# Designing a minibinder for GreA

How does a small protein hold on to helices whose few greasy side chains lie among many charged ones? Covering a nonpolar patch is generally favorable, but covering a nearby charge takes away its water, a cost that a suitable partner must repay. This is the problem posed by a site on the bacterial transcription elongation factor GreA. All structures and outcomes here are a structural model's predictions, untested by experiment.

Target sequence: MGKVQQLSPEAHQRLLDEHEDLTTRGRIDIAKKIETARELGDLSENGDYQAAKEEQGKMETRIAQLASILENAEIVSKTEVANDRVSLGSIVSLLYEGDSEPEKMLVGSIEEQRDGLDVLSPDSPLGEAIMGSSIGDAVTFEAPNGDLTVKIVDIEK

Starting binder, 67 residues: SEEERYEEMKEQLEELMKSKDPEVRDLGRLLYSGPQDMERFGASEEKKMSYVEQNKGLIEKLLRRAQ

Predicted starting complex, target first:
């Protein structure tokens, strides 16, 4: 019957608004058009009546589509950081404690090096500490001169 | 009350759906789909009352013709 469709909250709200508009304003408007055209008589040659009936059919098809989507929708948010975690291949922006500007690094092996990016090994103390972390996390790792703290300010792929 | 007016509208639409005139029956069914969808999808009381008010004239007109 209906398949689960994944929608952003914004898309879901737009579909709800359209469905409500068509099922209220739209139906009233069509009913009025049909009755006005019917009052003119000869329905078989009444272009306004035929146009109104065609419009009704298209509207009801759209209403049915919307109802199916809305009844089977799963709302998926992308505003949380749940799916953006540091992994192999991530480009991370790290702000060291005390610094004013972040540094971008590519997490991976030297073979993945891109122009202008330092490569951060996942096996290094920093790499191990940030692996699996999310944007906004503050991570402390062991460095030769003592512990250092970095904040993850951005993650790209 | 507003609930009573809404329910009265639904009863009037059901009466149109029993009309001997097939076009009046079809219009009754079309308009009755509004309450069905509004209740299924949880429309506000404000939207329900707007529907009552916007249809009042047309429903009265059709009831005069339905016998």
């Amino acid at each position: 019957m209906g398949k689960v469709q994944q929608l952003s909250p914004e898309a879901h709200q737009r579909l709800l608004d359209e469905h409500e508009d068509l099922t209220t304003r739209g139906r009233i408007d069509i009913a009025k058009k049909i009755e006005t055209a019917r009052e003119l008589g000869d329905l078989s040659e009444n272009g306004d009546y035929q146009a109104a009936k065609e419009e009704q059919g298209k509207m009801e098809t759209r209403i049915a589509q919307l109802a199916s989507i809305l009844e089977n929708a799963e709302i998926v948010s992308k505003t949380e950081v749940a799916n953006d975690r540091v992994s192999l291949g991530s480009i991370v922006s790290l702000l060291y404690e005390g610094d004013s500007e972040p540094e971008k690094m590519l997490v991976g092996s030297i073979e993945e090096q891109r122009d202008g990016l330092d490569v951060l090994s996942p096996d290094s103390p920093l790499g191990e500490a940030i692996m699996g972390s999310s944007i906004g996390d503050a991570v402390t790792f062991e460095a030769p001169n003592g512990d250092l703290t970095v904040k993850i300010v951005d993650i790209e792929k | 009350s507003e609930e009573e007016r809404y329910e009265e509208m639904k009863e009037q639409l059901e009466e149109l759906m029993k009309s001997k005139d097939p076009e009046v029956r079809d219009l009754g069914r079309l308009l009755y789909s509004g309450p069905q969808d509004m209740e299924r999808f949880g429309a506000s009381e404000e939207k329900k009352m707007s529907y009552v008010e916007q249809n009042k004239g047309l429903i009265e007109k059709l009831l005069r013709r339905a016998q």

The binder lays its second and third helices across the target's I28, A31 and I34, with the target's E20, R27, E35, R38 and E71 around them. Every mutation is in the binder, and each mutant is compared with the baseline, the best design so far.

## E23N and F41L

On helix 2, the binder's E23 rests against the target's R38, and its F41 against the target's H19, A67 and L70. Would the binder bind better or worse after E23N and F41L?

Neither, it is predicted to be similar, and the baseline stays. N23 keeps the contact and adds a hydrogen bond to the target's E35, while L41 only grazes H19. The binder's S33 loses a backbone hydrogen bond and its R40 a salt bridge. Gains and losses may cancel.

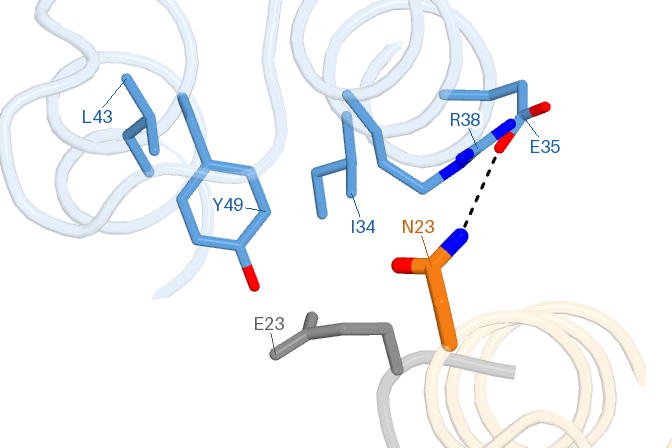
E23N, with the old side chain in gray, the new one in orange and the target's I34, E35, R38, L43 and Y49 in blue. The close-ups each come from a single predicted structure, whose polar contacts are dashed; the description keeps to bonds found in a majority of the models.

## R40Y

The binder's R40, on helix 2, forms a salt bridge with the target's E71. Is R40Y likely to make the binder stickier toward the target?

No, it is predicted to be less sticky, and is dropped. Y40 lies against E71 and hydrogen-bonds to it, but in this design a neutral hydroxyl may be a poor substitute for an opposite charge.

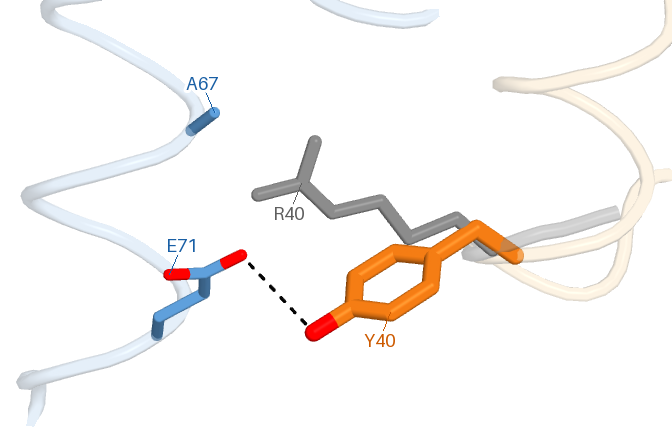
R40Y with the target's A67 and E71.

## K47E

The binder's K47, on helix 3, lies against the target's E20. What's the likely effect of K47E?

A large predicted loss in binding, so K47 stays. The mutant has no reliable placement on the target. Repulsion between the new carboxylate and that of E20 is a plausible cause.

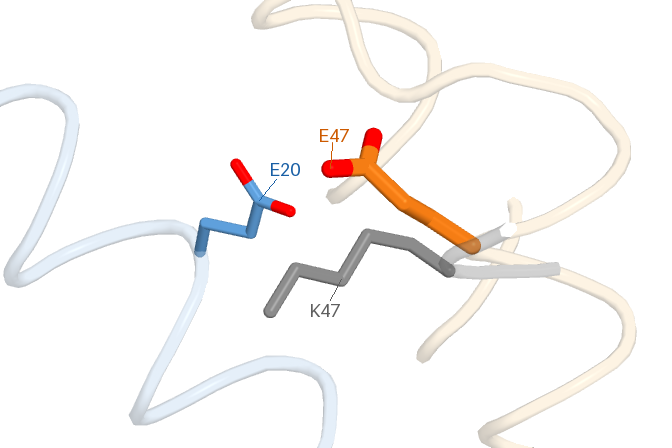
K47E overlaid on the earlier design's pose, with the target's E20.

## L27V and Y51I

The binder's L27, on helix 2, covers the target's A31 and I34. Its Y51, on helix 3, covers the target's T24 and I28. Weaker or stronger: the binder with L27V and Y51I?

Much weaker, by prediction, and the pair is discarded. The model cannot settle on a binding arrangement. Both replacements are smaller and branch near the backbone, which could loosen the central contacts, though their shares of the loss are unclear.

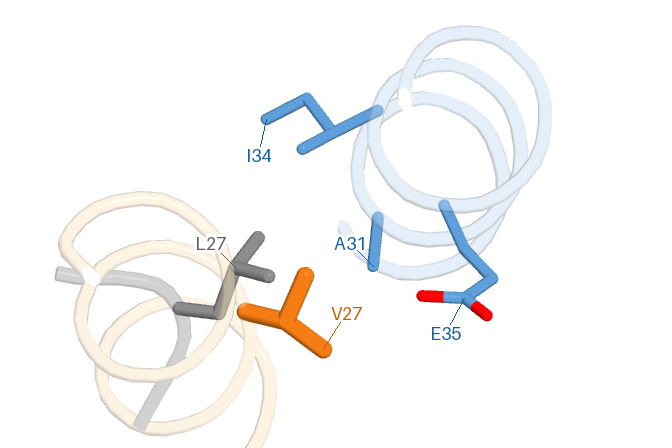
L27V with the target's A31, I34 and E35.

## Q54G

The binder's Q54, on helix 3, touches the target's I28. Would the binder bind better or worse after Q54G?

Better, the model predicts, and this mutant becomes the baseline. The backbone of G54 accepts a hydrogen bond from the target's K32. Glycine usually destabilizes a helix, but removing the side chain here may give K32 access to the main chain.

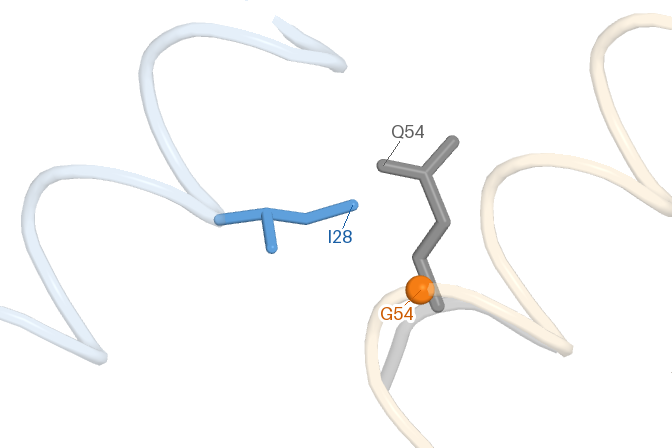
Q54G with the target's I28.

## L27V

The binder's L27 still covers the target's A31 and I34. Is L27V alone likely to make the binder stickier?

No, the prediction is less sticky, so leucine stays. V27 hardly reaches either residue, and a new contact between the binder's L30 and the target's I30 does not compensate. Valine seems too short for this patch.

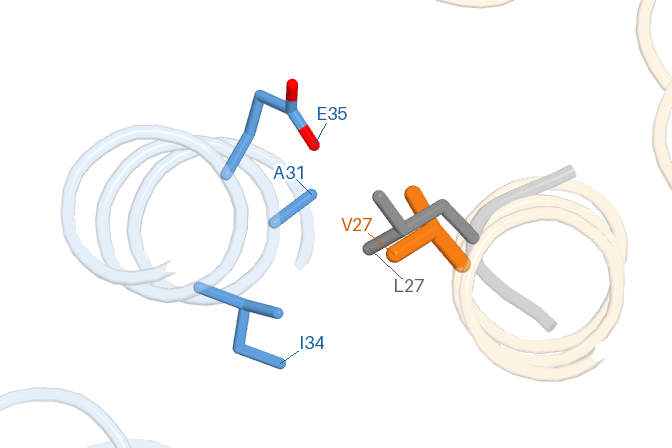
L27V beside the target's A31, I34 and E35.

## G54L and K61V

On helix 3, the binder's G54 has its backbone bond to the target's K32. Its K61 lies along the target's E35 and E39, forming a salt bridge with E39. What's the likely effect of G54L and K61V?

Binding is predicted to fall sharply, and neither is kept. No dependable complex emerges. Leucine could crowd the approach to K32, and valine offers the glutamates no charge, so either or both may be responsible.

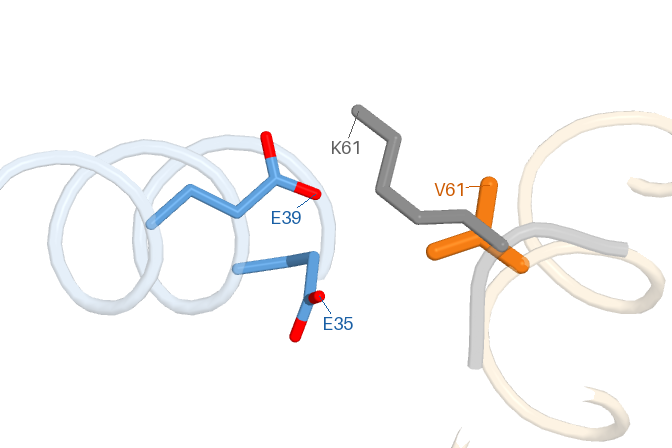
K61V with the target's E35 and E39.

## A43N, K47R and L62W

The binder's A43, in a loop, just brushes the target's E20. On helix 3, its K47 rests on that same glutamate and its L62 on the target's E35. Weaker or stronger: the binder with A43N, K47R and L62W?

Far weaker in the model, so the baseline stands. N43 finds no lasting partner, R47 still meets E20, and W62 spans the target's E35 and R38. Despite some gains elsewhere, the binder's E23, L27 and M38 lose contacts with the target's Y49, I34 and T24, respectively. These scattered losses suggest a shifted fit, with no single mutation clearly to blame.

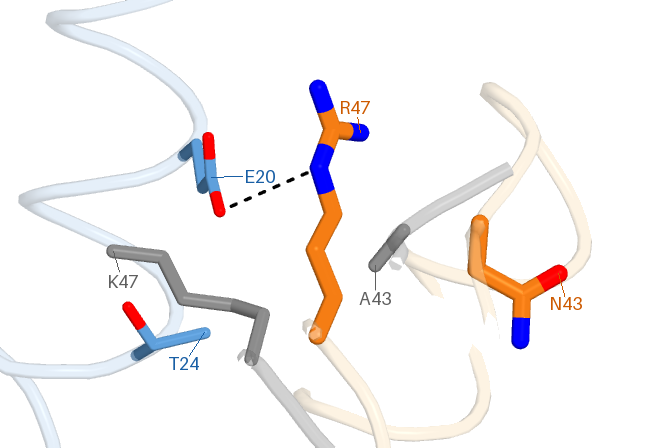
K47R and A43N with the target's E20 and T24.

## E23L

In the current baseline, the binder's E23 forms a salt bridge with the target's R38 and a hydrogen bond with its Y49. Would the binder bind better or worse after E23L?

Worse, apparently, and the predicted loss keeps E23 in place. L23 still touches R38 but can make neither polar interaction. The position probably needs a polar group, which would also fit the tolerance of asparagine earlier.

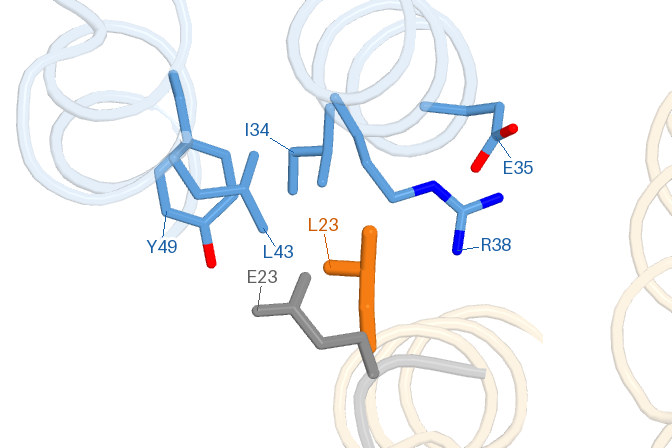
E23L with the target's I34, E35, R38, L43 and Y49.

## S33A and K47T

The binder's S33, on helix 2, touches the target's R27 and hydrogen-bonds to it through the backbone. Its K47 lies against the target's E20. Are S33A and K47T likely to make the binder stickier?

Yes, much stickier by prediction, and both enter the baseline. A33 preserves the R27 contacts, while T47 touches E20 and adds a hydrogen bond to it. Alanine may steady the helix, and threonine may give the glutamate a well-placed, less floppy partner. The credit cannot be divided, but position 47 evidently need not be positive.

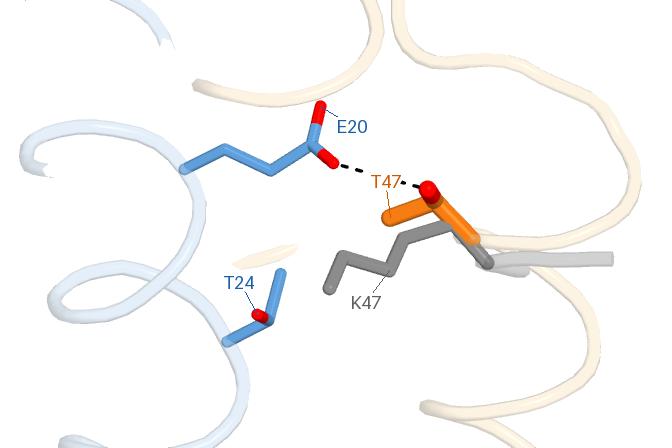
K47T with the target's E20 and T24.

## P35V, F41Y and N55A

On helix 2, the binder's P35 has no persistent target contact, and its F41 meets the target's H19, A67 and L70. Its N55, on helix 3, touches the target's I28. What's the likely effect of P35V, F41Y and N55A?

A predicted gain in binding, and all three are carried forward. V35 stays off the target, Y41 retains only H19, and A55 still meets I28. The binder's L31 regains contact with I28, while its D37 leaves H19. These contacts do not readily explain the gain; replacing proline and asparagine might favor the binder's helices.

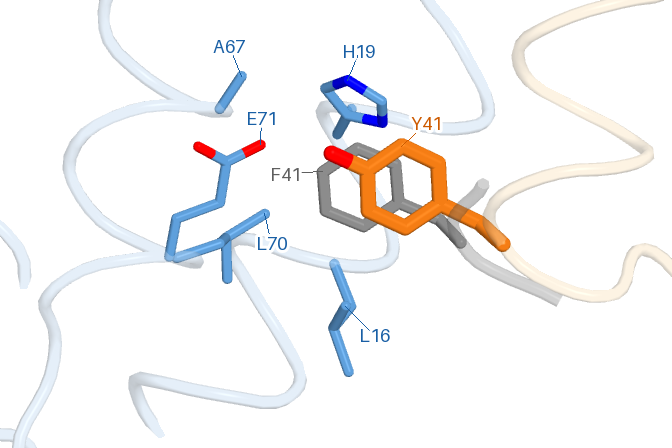
F41Y with the target's L16, H19, A67, L70 and E71.

## R40Y on the updated baseline

The binder's R40 still forms its salt bridge with the target's E71. Weaker or stronger: this baseline with R40Y?

Neither, binding is expected to be about the same, and R40 is retained. Y40 now only skims E71. The contacts do not show why this swap costs less than before, though the salt bridge may matter less once the rest of the design has improved.

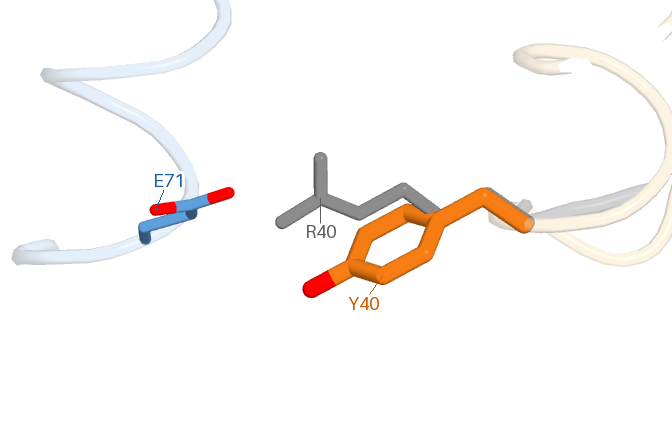
R40Y with the target's E71.

## A33L, Y41I and K61R

The binder's A33 touches the target's R27 and bonds to it through the backbone, its Y41 rests on the target's H19, and its K61 pairs with the target's E39. Would the binder bind better or worse after A33L, Y41I and K61R?

Much worse, according to the model, and the mutant is set aside. L33 touches R27 without the hydrogen bond, I41 scarcely reaches H19, and R61 pairs with the target's E35 instead. The binder's E23 and R40 also lose their bonds to the target's Y49 and E71. Several disturbed anchors probably add up.

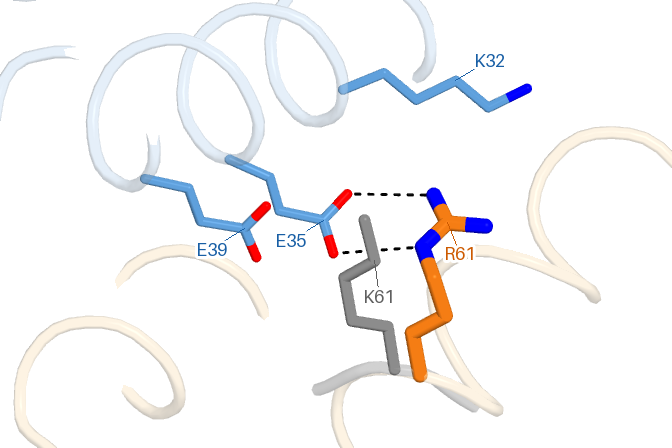
K61R with the target's K32, E35 and E39.

## Y51P and G54S

The binder's Y51 covers the target's T24 and I28, and its G54 backbone bonds to the target's K32. Are Y51P and G54S likely to make the binder stickier?

No, likely less sticky, so the baseline is unchanged. S54 keeps the backbone bond, which therefore does not require glycine. P51 leaves T24 and makes only glancing contact with I28. Lost coverage and proline's strain on helix 3 are plausible causes, although serine is not tested alone.

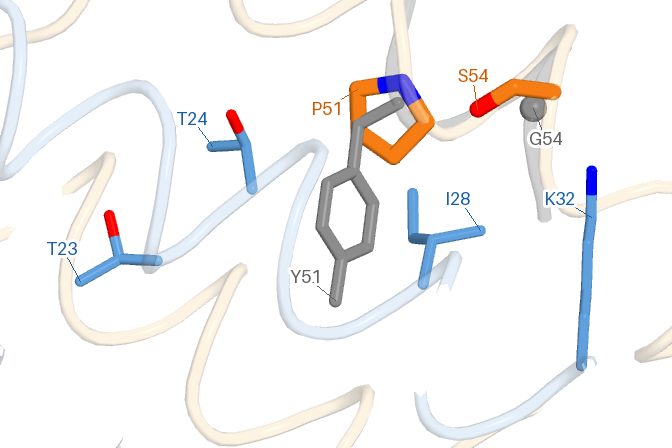
Y51P and G54S with the target's T23, T24, I28 and K32.

## L27F, L30F and Y51F

The binder's L27 meets the target's A31 and I34, its L30 the target's R27 and A31, and its Y51 the target's T24 and I28. What's the likely effect of L27F, L30F and Y51F?

Likely a loss in binding, and none is adopted. F51 keeps tyrosine's contacts, F27 adds the target's E35, and F30 extends to the target's I30, Q56, M59 and E60. However, the binder's E23 and A33 lose their hydrogen bonds, and its L31 leaves the target's A31. The rings on helix 2 may reach more surface while displacing their neighbors.

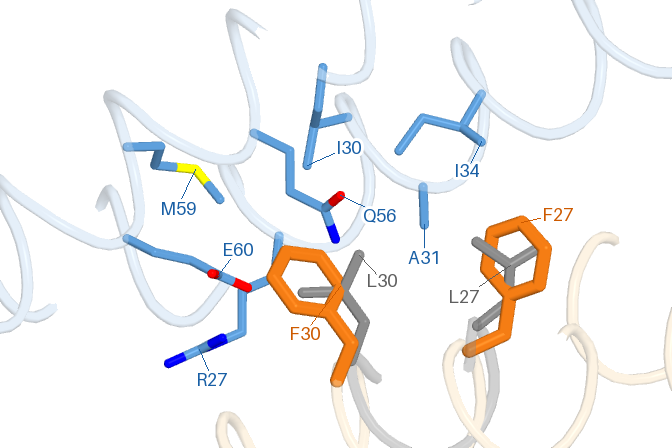
L30F and L27F with the target's R27, I30, A31, I34, Q56, M59 and E60.

## M38Y

The binder's M38, on helix 2, rests on the target's T24. Weaker or stronger: the binder with M38Y?

Predicted to be far weaker, so methionine stays. Y38 hydrogen-bonds to T24, but the binder's A33 loses its backbone bond to the target's R27, and its R65 no longer lies against the target's E35. A rigid ring may fit poorly where flexible methionine adapts.

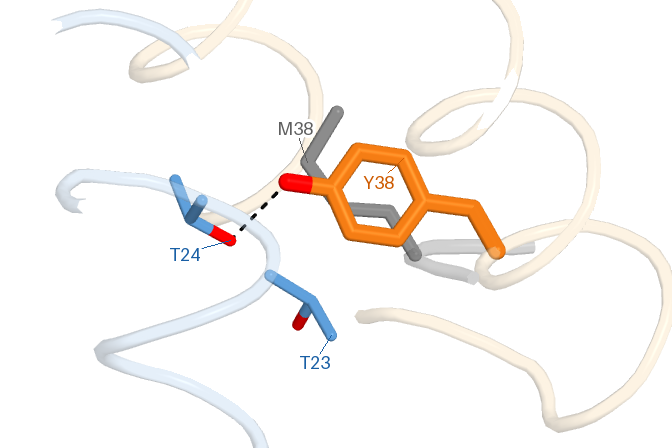
M38Y with the target's T23 and T24.

## Which design comes out ahead?

The best design carries S33A, P35V, F41Y, K47T, Q54G and N55A. It is predicted to bind far better than the start, with a confidently modelled interface.

Final sequence: SEEERYEEMKEQLEELMKSKDPEVRDLGRLLYAGVQDMERYGASEETKMSYVEGAKGLIEKLLRRAQ

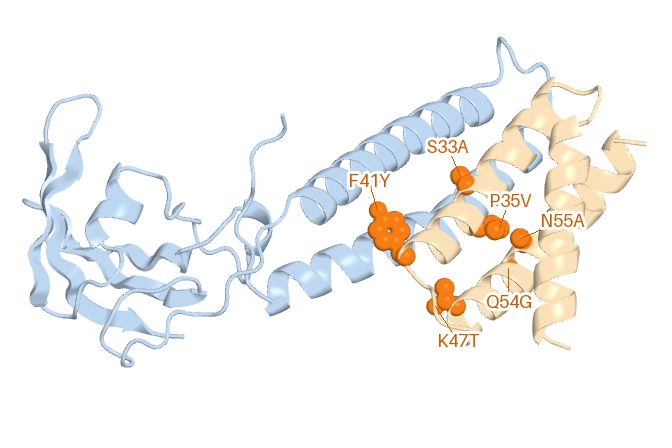
The final complex, with the target in pale blue, the binder in pale orange and the side chains that differ from the start as orange spheres.

## What does this target want from a binder?

The predictions favor a snug, largely nonpolar center. The binder's leucines at 27, 30, 31 and 58 surround the target's A31, while its flexible M38 and aromatic Y51 cover the target's T24 and I28 between them. Small residues suit binder positions 33 and 54, whose backbones bond to the target's R27 and K32.

At the rim, the favored design has threonine at 47 facing the target's E20, tyrosine at 41 against its H19, and a polar glutamate at 23 near its R38 and Y49. The binder's D37, K61 and R65 pair with the target's R27, E39 and E35, though none is tested alone. The value of the binder's R40 depends on the surrounding design.

The predictions disfavor glutamate at binder position 47, valine at 27, leucine at 23 and tyrosine at 38. With less certainty, since they come in combinations, they also disfavor proline at 51 and added bulk at 27, 30, 33 and 54. A new contact appears to help only if the existing fit survives it.